Client: What chemical problem does this site on the bacterial nodulation protein NodN pose?

Consultant: It is mostly strand surface, where exposed leucines and an isoleucine lie among arginines and lysines. A binder has to cover the nonpolar groups while leaving the charges either paired or in water. The structures and effects discussed here come from computed predictions, not measurements, and real binding may differ.

Client: The target sequence is: MTTPSITKLLTWKKNKEWTSKWFQVDQELINSFAKVTHDNQYIHIDPNKAKDTEYGTTIAHGFLTMSLLSAMYYDAIPQIEGLKMGINIGFDRLRFLAPVKSTDKIRGVFKLSKITEKSPDVIKLTWSTKVEIEGNAKPALLAIWIERQYF

The starting minibinder, of 88 residues, is: PLVSKEFWKSPIGRRARRIMEAALAAGVDPSDDGDDPEYAGLRREINELKDDLMDVLADDPALNDDAERLFEFLQDANQADVADLLNE

The two are predicted to dock like this:
């Protein structure tokens, strides 16, 4: 017997692409991530040295862009009634494609590609996931993101 | 059309077409991640195509839009979707 929450998810798979608002990336955000992750490479935190690189400015860590997927997801995807928790399982594929500059805006684009029922109250969701950069045709990131949802 | 004529003429596009034709003939959905030994070779080819499309997306400006669209198609395509693609 399929719960009402799972039935709703099945309707999403057929037609729905979900897009978050634009998120501003700035140097303060990058510096905070560098501090907490101990990744202080000059391409992220030193504007004077970074301006002489092919990027022309500091860039976000690829992992910062990936880490912001949670915020983009919660902005884009409606909360499902009865959900107790969702857990990030990982990625089948992930590629960093274009640099995110310290002045860029980014957003997440999500399409539910697969639903797997693990038990009557646990489902696995697979998301076709893209992070767009405002004004750039090439995405910052393309991924196949996997989560479990517990009801 | 999902992808351009130029994409279909490219080496990766020709390979993608052959793989989609094989998937249609075998009754295997590109999105299916089953482990039936009979189709292990075809599933491997489909997975390698997905990986190579991400490389084209990264490296080939002329084909990157087509590669992105086909990559996304492969994530949830069934037999009817493949048949429609091949008849574009």
């Amino acid at each position: 017997m399929t719960t009402p929450s799972i039935t709703k998810l099945l309707t999403w798979k057929k037609n729905k692409e979900w897009t978050s608002k634009w998120f501003q990336v700035d140097q303060e955000l990058i510096n905070s991530f560098a501090k907490v992750t101990h990744d202080n490479q000059y391409i992220h935190i030193d504007p004077n040295k970074a301006k002489d690189t092919e990027y022309g400015t500091t860039i976000a860590h690829g992992f910062l862009t990936m880490s912001l997927l949670s915020a983009m997801y919660y902005d884009a995807i409606p909360q499902i009634e009865g959900l107790k928790m969702g857990i990030n399982i990982g990625f089948d594929r992930l590629r960093f494609l274009a640099p995110v500059k310290s002045t860029d805006k980014i957003r997440g684009v999500f399409k539910l590609s697969k639903i797997t029922e693990k038990s009557p109250d646990v489902i696995k969701l697979t998301w076709s996931t893209k992070v767009e950069i405002e004004g750039n045709a090439k995405p910052a990131l393309l991924a196949i993101w996997i989560e479990r949802q517990y009801f | 059309p999902l992808v351009s004529k130029e994409f279909w003429k490219s080496p990766i596009g020709r390979r993608a077409r052959r793989i989609m034709e094989a998937a249609l003939a075998a009754g295997v959905d590109p999105s299916d991640d089953g482990d039936d030994p009979e189709y292990a070779g075809l599933r491997r080819e489909i997975n390698e195509l997905k990986d190579d499309l991400m490389d084209v997306l990264a490296d080939d400006p002329a084909l990157n839009d087509d590669a992105e669209r086909l990559f996304e198609f492969l994530q949830d395509a069934n037999q009817a979707d493949v048949a429609d693609l091949l008849n574009e």

How do they meet?

Consultant: Mainly through binder helices 3 and 4. The binder's Met54, Leu57 and Phe71 cover the target's Leu97, Leu142 and Ile144. Binder Asp33, Asp51, Asp55 and Glu68 pair with target Lys114, Arg93, Arg95 and Lys130, respectively. Each mutant is compared with the parent sequence, meaning the best design so far.

Client: If the A58W mutant were made, would it lose grip on the target?

Consultant: Yes, its grip is predicted to loosen. Binder Ala58, on helix 3, makes a backbone hydrogen bond with target Lys138. With tryptophan there is no reliable pose to inspect, though the large ring may simply lack room. Alanine stays.

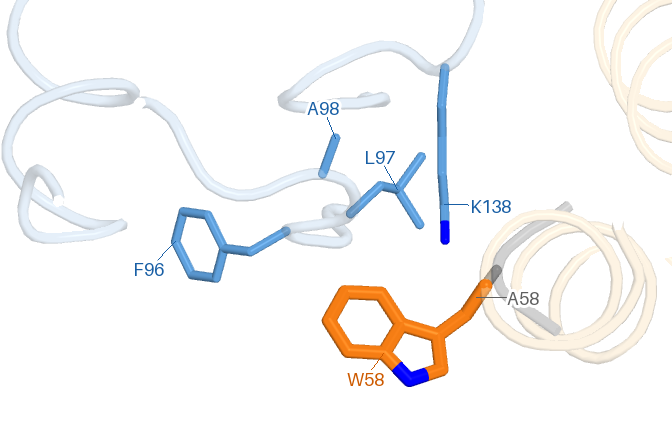
A58W beside target Phe96, Leu97, Ala98 and Lys138, with the old side chain gray, the new one orange and target residues blue. Here and below, any dashes link polar atoms that lie close in one sampled model; the text goes by what most predictions agree on, which may be fewer bonds.

Client: Would K50M tighten or loosen the grip?

Consultant: Tighten it, by prediction. Lys50, on binder helix 3, rests against target Arg93, bringing two positive charges together. Methionine keeps that packing with a neutral chain of similar length, which probably relieves the repulsion. Binder Gln75 also gains packing and a hydrogen bond with target Ser128. This mutant becomes the parent sequence.

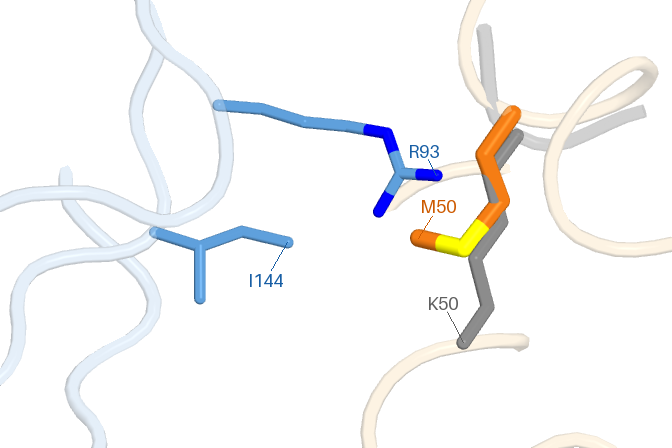
K50M with target Arg93 and Ile144.

Client: Does M50K together with L57A weaken or strengthen the grip?

Consultant: It is expected to weaken it greatly. In the parent sequence, binder Met50 lies against target Arg93, and Leu57, further along helix 3, covers target Leu97 and Leu142. The mutant cannot be placed with confidence. It restores the positive charge and removes nonpolar surface, and both may contribute. Neither mutation is kept.

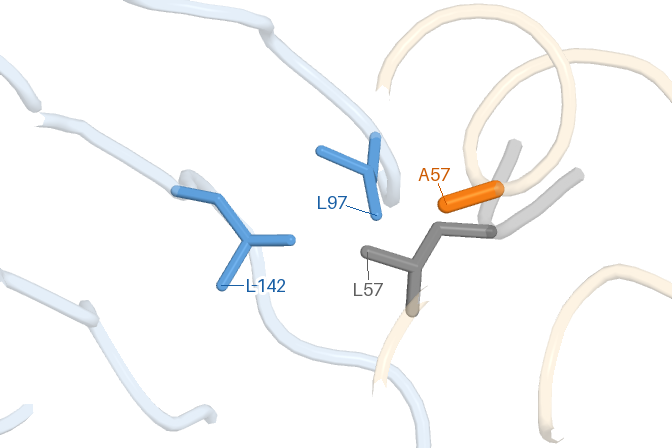
L57A with target Leu97 and Leu142.

Client: For N47S with M54L, in which direction does binding change?

Consultant: Upward: predicted binding improves. On binder helix 3, Ser47 keeps the hydrogen bonds that asparagine makes with target Arg93, while Leu54 touches target Arg93, Arg95 and Leu142 as methionine does. Binder Leu57 gains contact with target Lys138, and binder Asp76 leaves target Ser113. Less flexible side chains may make the same contacts more cheaply, but the credit cannot be divided. Both mutations enter the parent sequence.

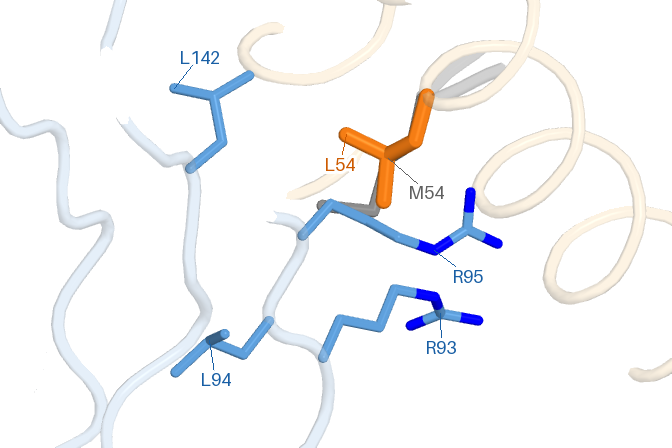
M54L with target Arg93, Leu94, Arg95 and Leu142.

Client: Does L57V enhance binding to the target?

Consultant: Yes, it enhances modelled binding. Binder Leu57 touches target Leu97, Lys138 and Pro139, whereas valine touches Leu97 and Leu142. Binder Glu68 also reaches Leu142 and binder Asp76 returns to target Ser113, although binder Glu72 now nears the like charge of target Glu17. The compact, branched side chain may seat the helix better on the nonpolar patch. Valine is carried forward.

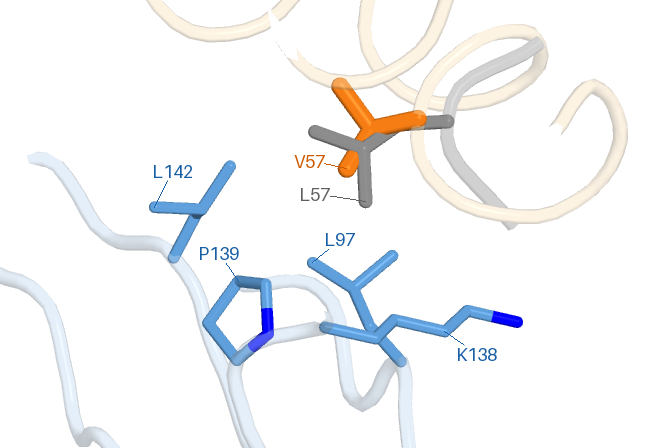
L57V with target Leu97, Lys138, Pro139 and Leu142.

Client: If the L54K mutant were made, would it lose grip?

Consultant: Yes, its predicted grip loosens sharply. Binder Leu54 sits against target Arg95 and Leu142, and with lysine no trustworthy pose emerges. An amine here would probably be partly buried and next to another positive charge. Leucine stays.

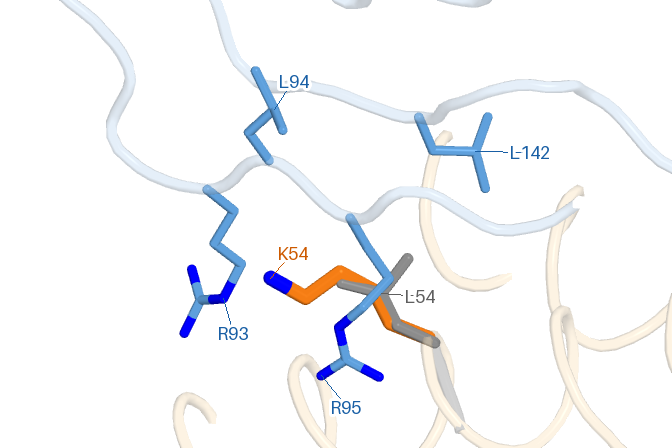
L54K laid onto the earlier design's pose, with target Arg93, Leu94, Arg95 and Leu142.

Client: Would Q75D tighten or loosen the grip?

Consultant: Loosen it, and by a wide computed margin. Gln75, on binder helix 4, lies against target Ser128 and Ile144. Aspartate keeps Ile144 but trades Ser128 for a hydrogen bond to target Ser113, and binder Asp76 gains a salt bridge with target Lys111. The new polar contacts may not repay the cost of stripping water from a charge beside isoleucine. The mutation is dropped.

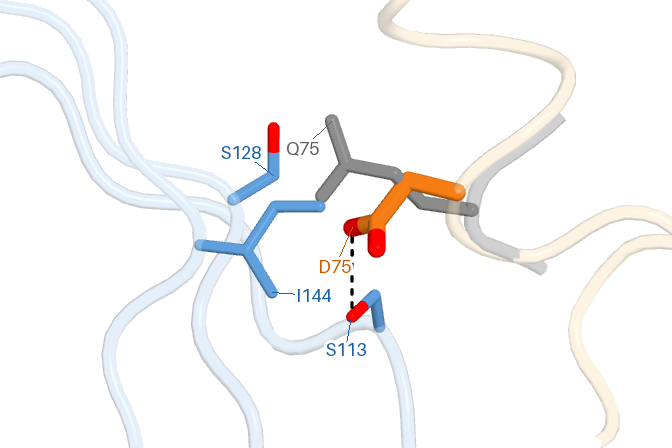
Q75D with target Ser113, Ser128 and Ile144.

Client: Does Q75L weaken or strengthen the grip?

Consultant: It weakens the predicted grip severely. Binder Leu75 touches target Ser128 and Ile144 just as glutamine does, though binder Phe71 loses target Leu142. The contacts hardly explain so large a drop; perhaps a spot bordered by serine suits a polar amide. Glutamine stays.

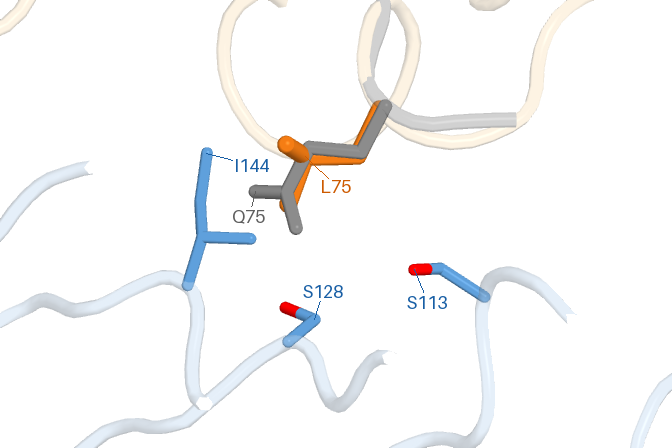
Q75L with target Ser113, Ser128 and Ile144.

Client: For E68D, which way does binding move?

Consultant: Downward: computed binding deteriorates. Glu68, on binder helix 4, forms a salt bridge with target Lys130 and leans on target Pro139 and Leu142. Aspartate, one carbon shorter, keeps the bridge and Leu142 but loses Pro139. Binder Asp51 and Leu54 gain contacts with target Arg95 and Arg93, respectively, without making up the difference. Reach may matter here, and glutamate is retained.

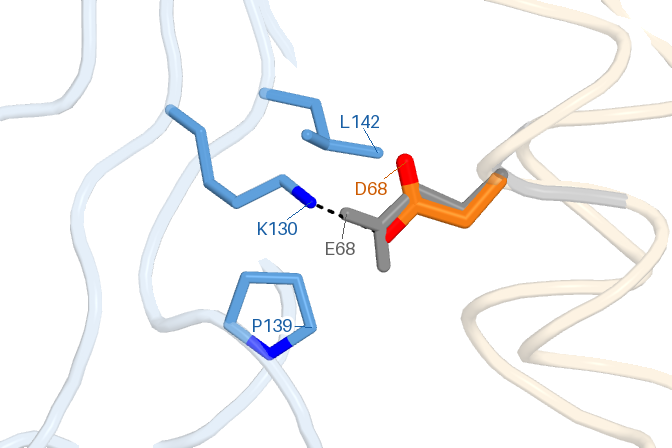
E68D with target Lys130, Pro139 and Leu142.

Client: Does D33Y combined with A58K enhance binding?

Consultant: No, it is predicted to reduce binding. Asp33, in a binder loop, pairs with target Lys114, whereas tyrosine only grazes target Asp92. Binder Lys58 keeps the backbone hydrogen bond to target Lys138, adds hydrogen bonds to the backbone of target Phe96 and Leu97, and rests on Leu97. The lost salt bridge may outweigh those gains, or lysine may be unwelcome on this positive surface. Neither mutation is kept.

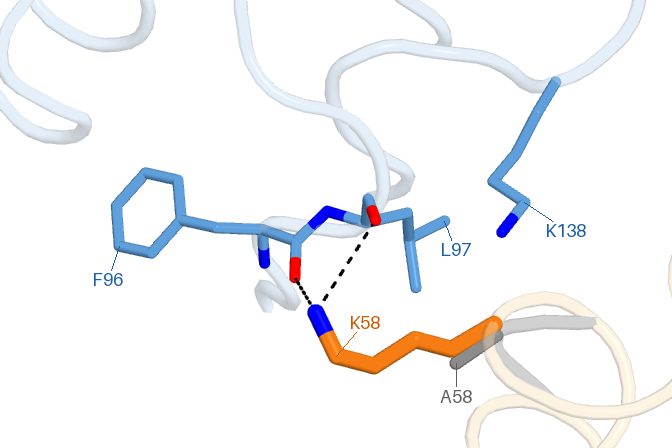
A58K with target Phe96, Leu97 and Lys138.

Client: If the E68N mutant were made, would it lose grip?

Consultant: Yes, a much looser grip is expected. Binder Asn68 still touches target Leu142, but loses glutamate's contact with target Pro139 and its salt bridge to target Lys130. Binder Glu72 pairs with that lysine instead, which suggests that a bridge from another position is no substitute. The parent sequence is unchanged.

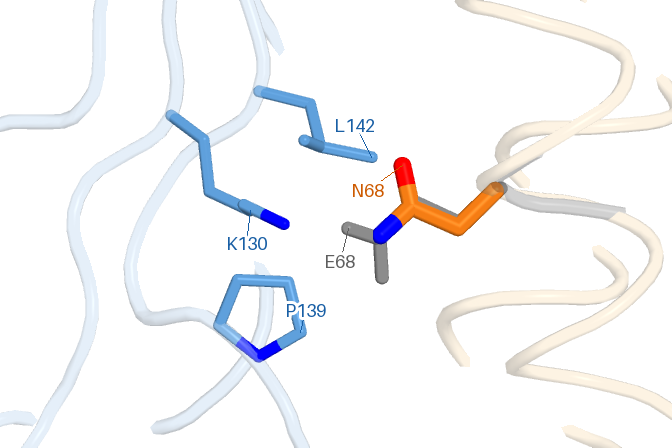
E68N with target Lys130, Pro139 and Leu142.

Client: Would L54F tighten or loosen the grip?

Consultant: Loosen it greatly, according to the prediction. Binder Phe54 keeps leucine's contacts with target Arg95 and Leu142 and spreads onto Arg93, Leu94, Ala143 and Ile144, while binder Glu72 pairs with target Lys111. However, binder Asp33 loses its bridge to target Lys114, and target Arg93 loses a hydrogen bond from binder Ser47 and packing from binder Met50. The ring seems to win its contacts by displacing others. Leucine stays.

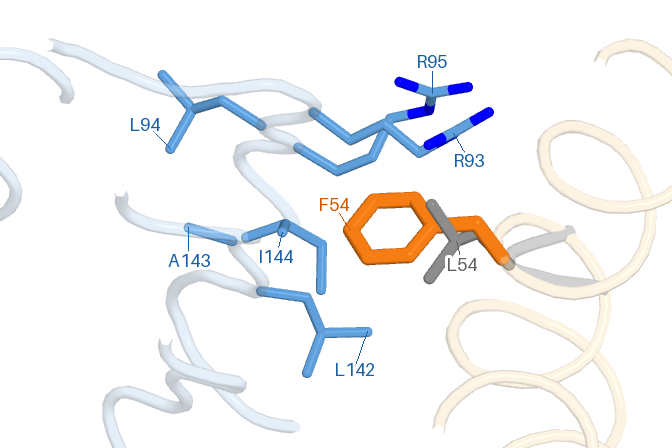
L54F, with the old binder laid onto the new pose, beside target Arg93, Leu94, Arg95, Leu142, Ala143 and Ile144.

Client: Does M50Y with F71I weaken or strengthen the grip?

Consultant: It weakens the modelled grip drastically. Binder Tyr50 keeps methionine's contact with target Arg93 and adds target Ile144. But Phe71, on binder helix 4, spans target Arg93, Leu142 and Ile144, whereas isoleucine only brushes Leu142, which binder Glu68 also loses. Removing the broad ring is a plausible cause, although the tyrosine may share the blame. Both mutations are dropped.

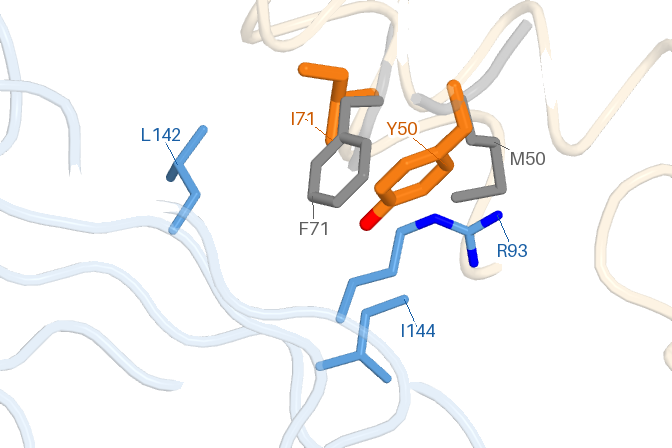
M50Y and F71I with target Arg93, Leu142 and Ile144.

Client: For E68R, what is the direction of any change in binding?

Consultant: Downward: predicted binding deteriorates. Binder Arg68 keeps target Leu142, loses target Pro139, and puts a like charge beside target Lys130 in place of the salt bridge. Yet it does less harm than neutral asparagine, so charge cannot be the whole explanation; its long chain may preserve more nonpolar cover. Glutamate remains.

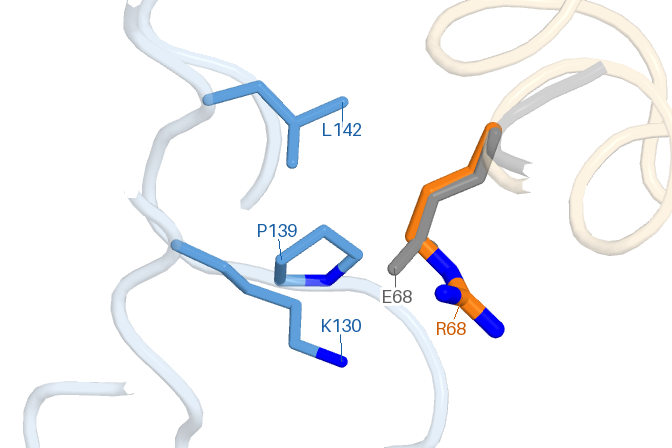
E68R with target Lys130, Pro139 and Leu142.

Client: Does Q75H enhance binding?

Consultant: No, it greatly reduces computed binding. Binder His75 keeps target Ile144, gives up glutamine's contact with target Ser128 and hydrogen bonds to target Ser113, while binder Asp76 pairs with target Lys111. This resembles the aspartate mutant, suggesting that polarity is insufficient without glutamine's shape. The parent sequence stands.

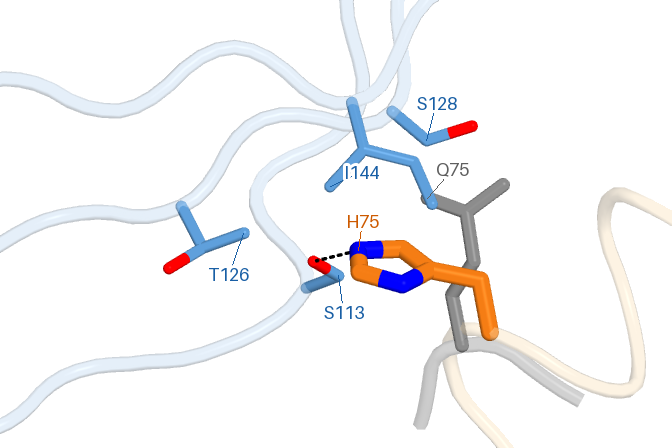
Q75H with target Ser113, Thr126, Ser128 and Ile144.

Client: If the N64M mutant were made, would it lose grip?

Consultant: No, its grip is predicted to tighten. Asn64, on binder helix 4, has no consistent contact with the target. Methionine reaches Ala137 and Lys138 in a target loop, where its longer nonpolar chain can plausibly lie along the alanine methyl and the lysine's carbon chain. This extends the interface with no contact lost elsewhere, and Met64 joins the parent sequence.

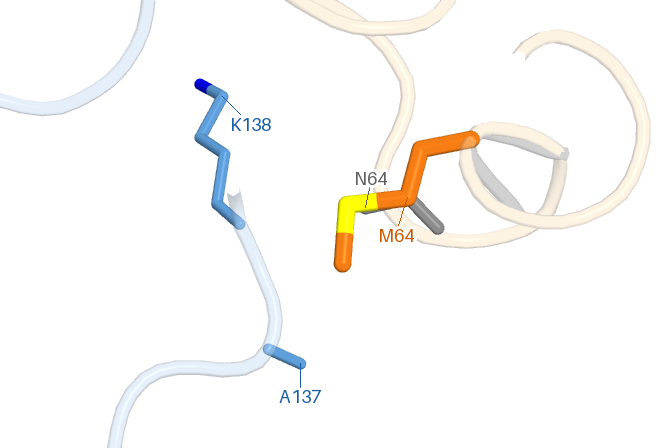
N64M with target Ala137 and Lys138.

Client: Would L54G tighten or loosen the grip?

Consultant: Loosen it, with a large predicted loss. Glycine removes the binder side chain that covers target Arg95 and Leu142, and no dependable pose remains. It probably leaves a hollow in the interface and may also destabilize helix 3. Leucine is kept.

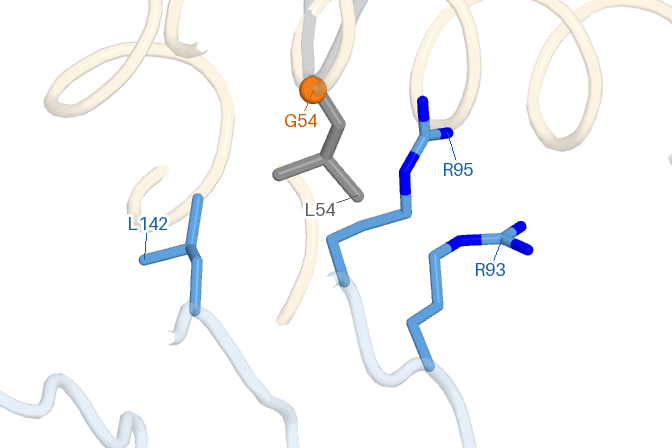
L54G with target Arg93, Arg95 and Leu142.

Client: Does E72Q with Q75F weaken or strengthen the grip?

Consultant: It is expected to weaken it severely. On binder helix 4, Gln72 removes the like charge near target Glu17 and hydrogen bonds to target Ser128. Binder Phe75 leaves Ser128 and covers target Ser113, Lys114, Thr126 and Ile144, while binder Asp76 pairs with target Lys111. These contacts do not explain the loss. The other mutants at position 75 cast suspicion on Q75F, but its effect is not isolated. Neither mutation is carried forward.

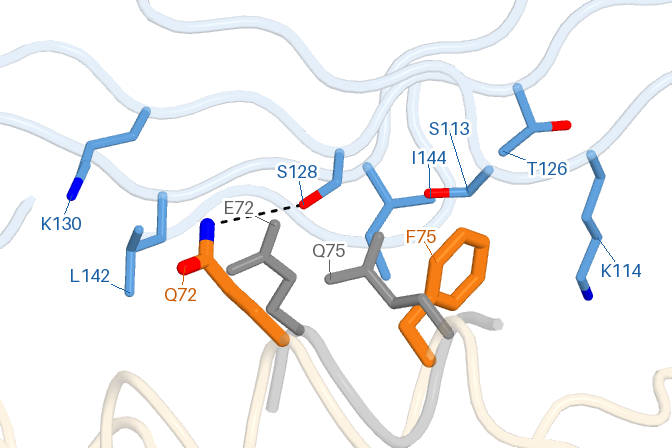
Q75F and E72Q with target Ser113, Lys114, Thr126, Ser128, Lys130, Leu142 and Ile144.

Client: For Q75Y, which way does binding change?

Consultant: Downward: modelled binding deteriorates steeply. Binder Tyr75 hydrogen bonds to target Asp92 and lies across target Ser113, Lys114, Thr126 and Ile144, but loses glutamine's contact with target Ser128. That loss cannot be a general explanation, since leucine keeps the contact and also fares poorly. Glutamine's combination of a slender chain and a neutral polar tip may be what fits, and it stays.

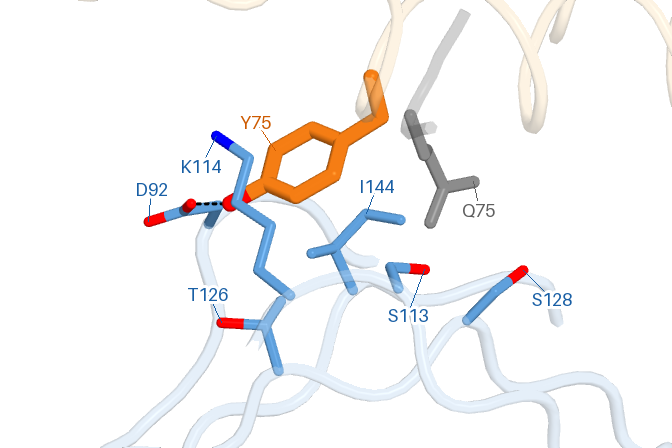
Q75Y with target Asp92, Ser113, Lys114, Thr126, Ser128 and Ile144.

Client: Which design comes out best overall?

Consultant: The one carrying N47S, K50M, M54L, L57V and N64M. It is predicted to bind far better than the start, and its interface is modelled with confidence.

Its sequence is: PLVSKEFWKSPIGRRARRIMEAALAAGVDPSDDGDDPEYAGLRREISELMDDLLDVVADDPALMDDAERLFEFLQDANQADVADLLNE

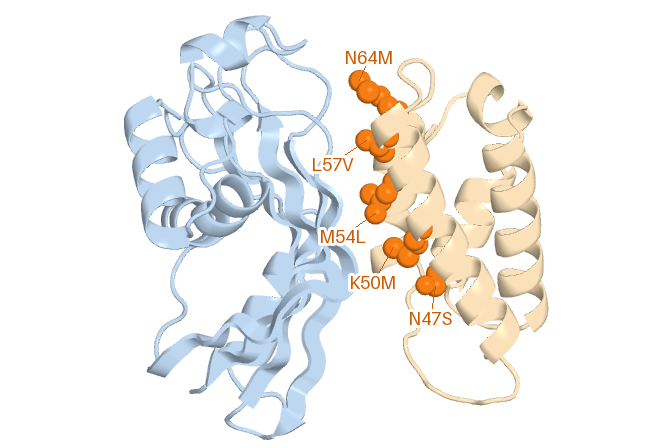
The whole final complex, with the target pale blue, the binder pale orange and the side chains that differ from the start as orange spheres.

Client: So what does this target want from a binder?

Consultant: The predictions favor a closely fitted nonpolar center. Binder Leu54, Val57 and Phe71 cover target Leu97, Leu142 and Ile144, with a medium aliphatic chain at 54, a compact branched one at 57 and probably an aromatic ring at 71. Beside them, they favor neutral Met50 against target Arg93, Met64 reaching the target loop at Ala137 and Lys138, and Gln75 over every replacement examined.

Around that center, the favored design sets binder Asp33, Asp51, Asp55 and Glu68 against target Lys114, Arg93, Arg95 and Lys130, with binder Ser47 hydrogen bonding to Arg93. Of those acids, only Glu68 is varied alone, and both its length and its charge appear useful.

The predictions argue against positive charge at binder positions 50, 54 and 68, against either emptying or overfilling position 54, and against great bulk at 58. Extra contacts are a poor guide by themselves: aromatic rings at 54 and 75 touch more of the target, yet their predicted binding is far weaker.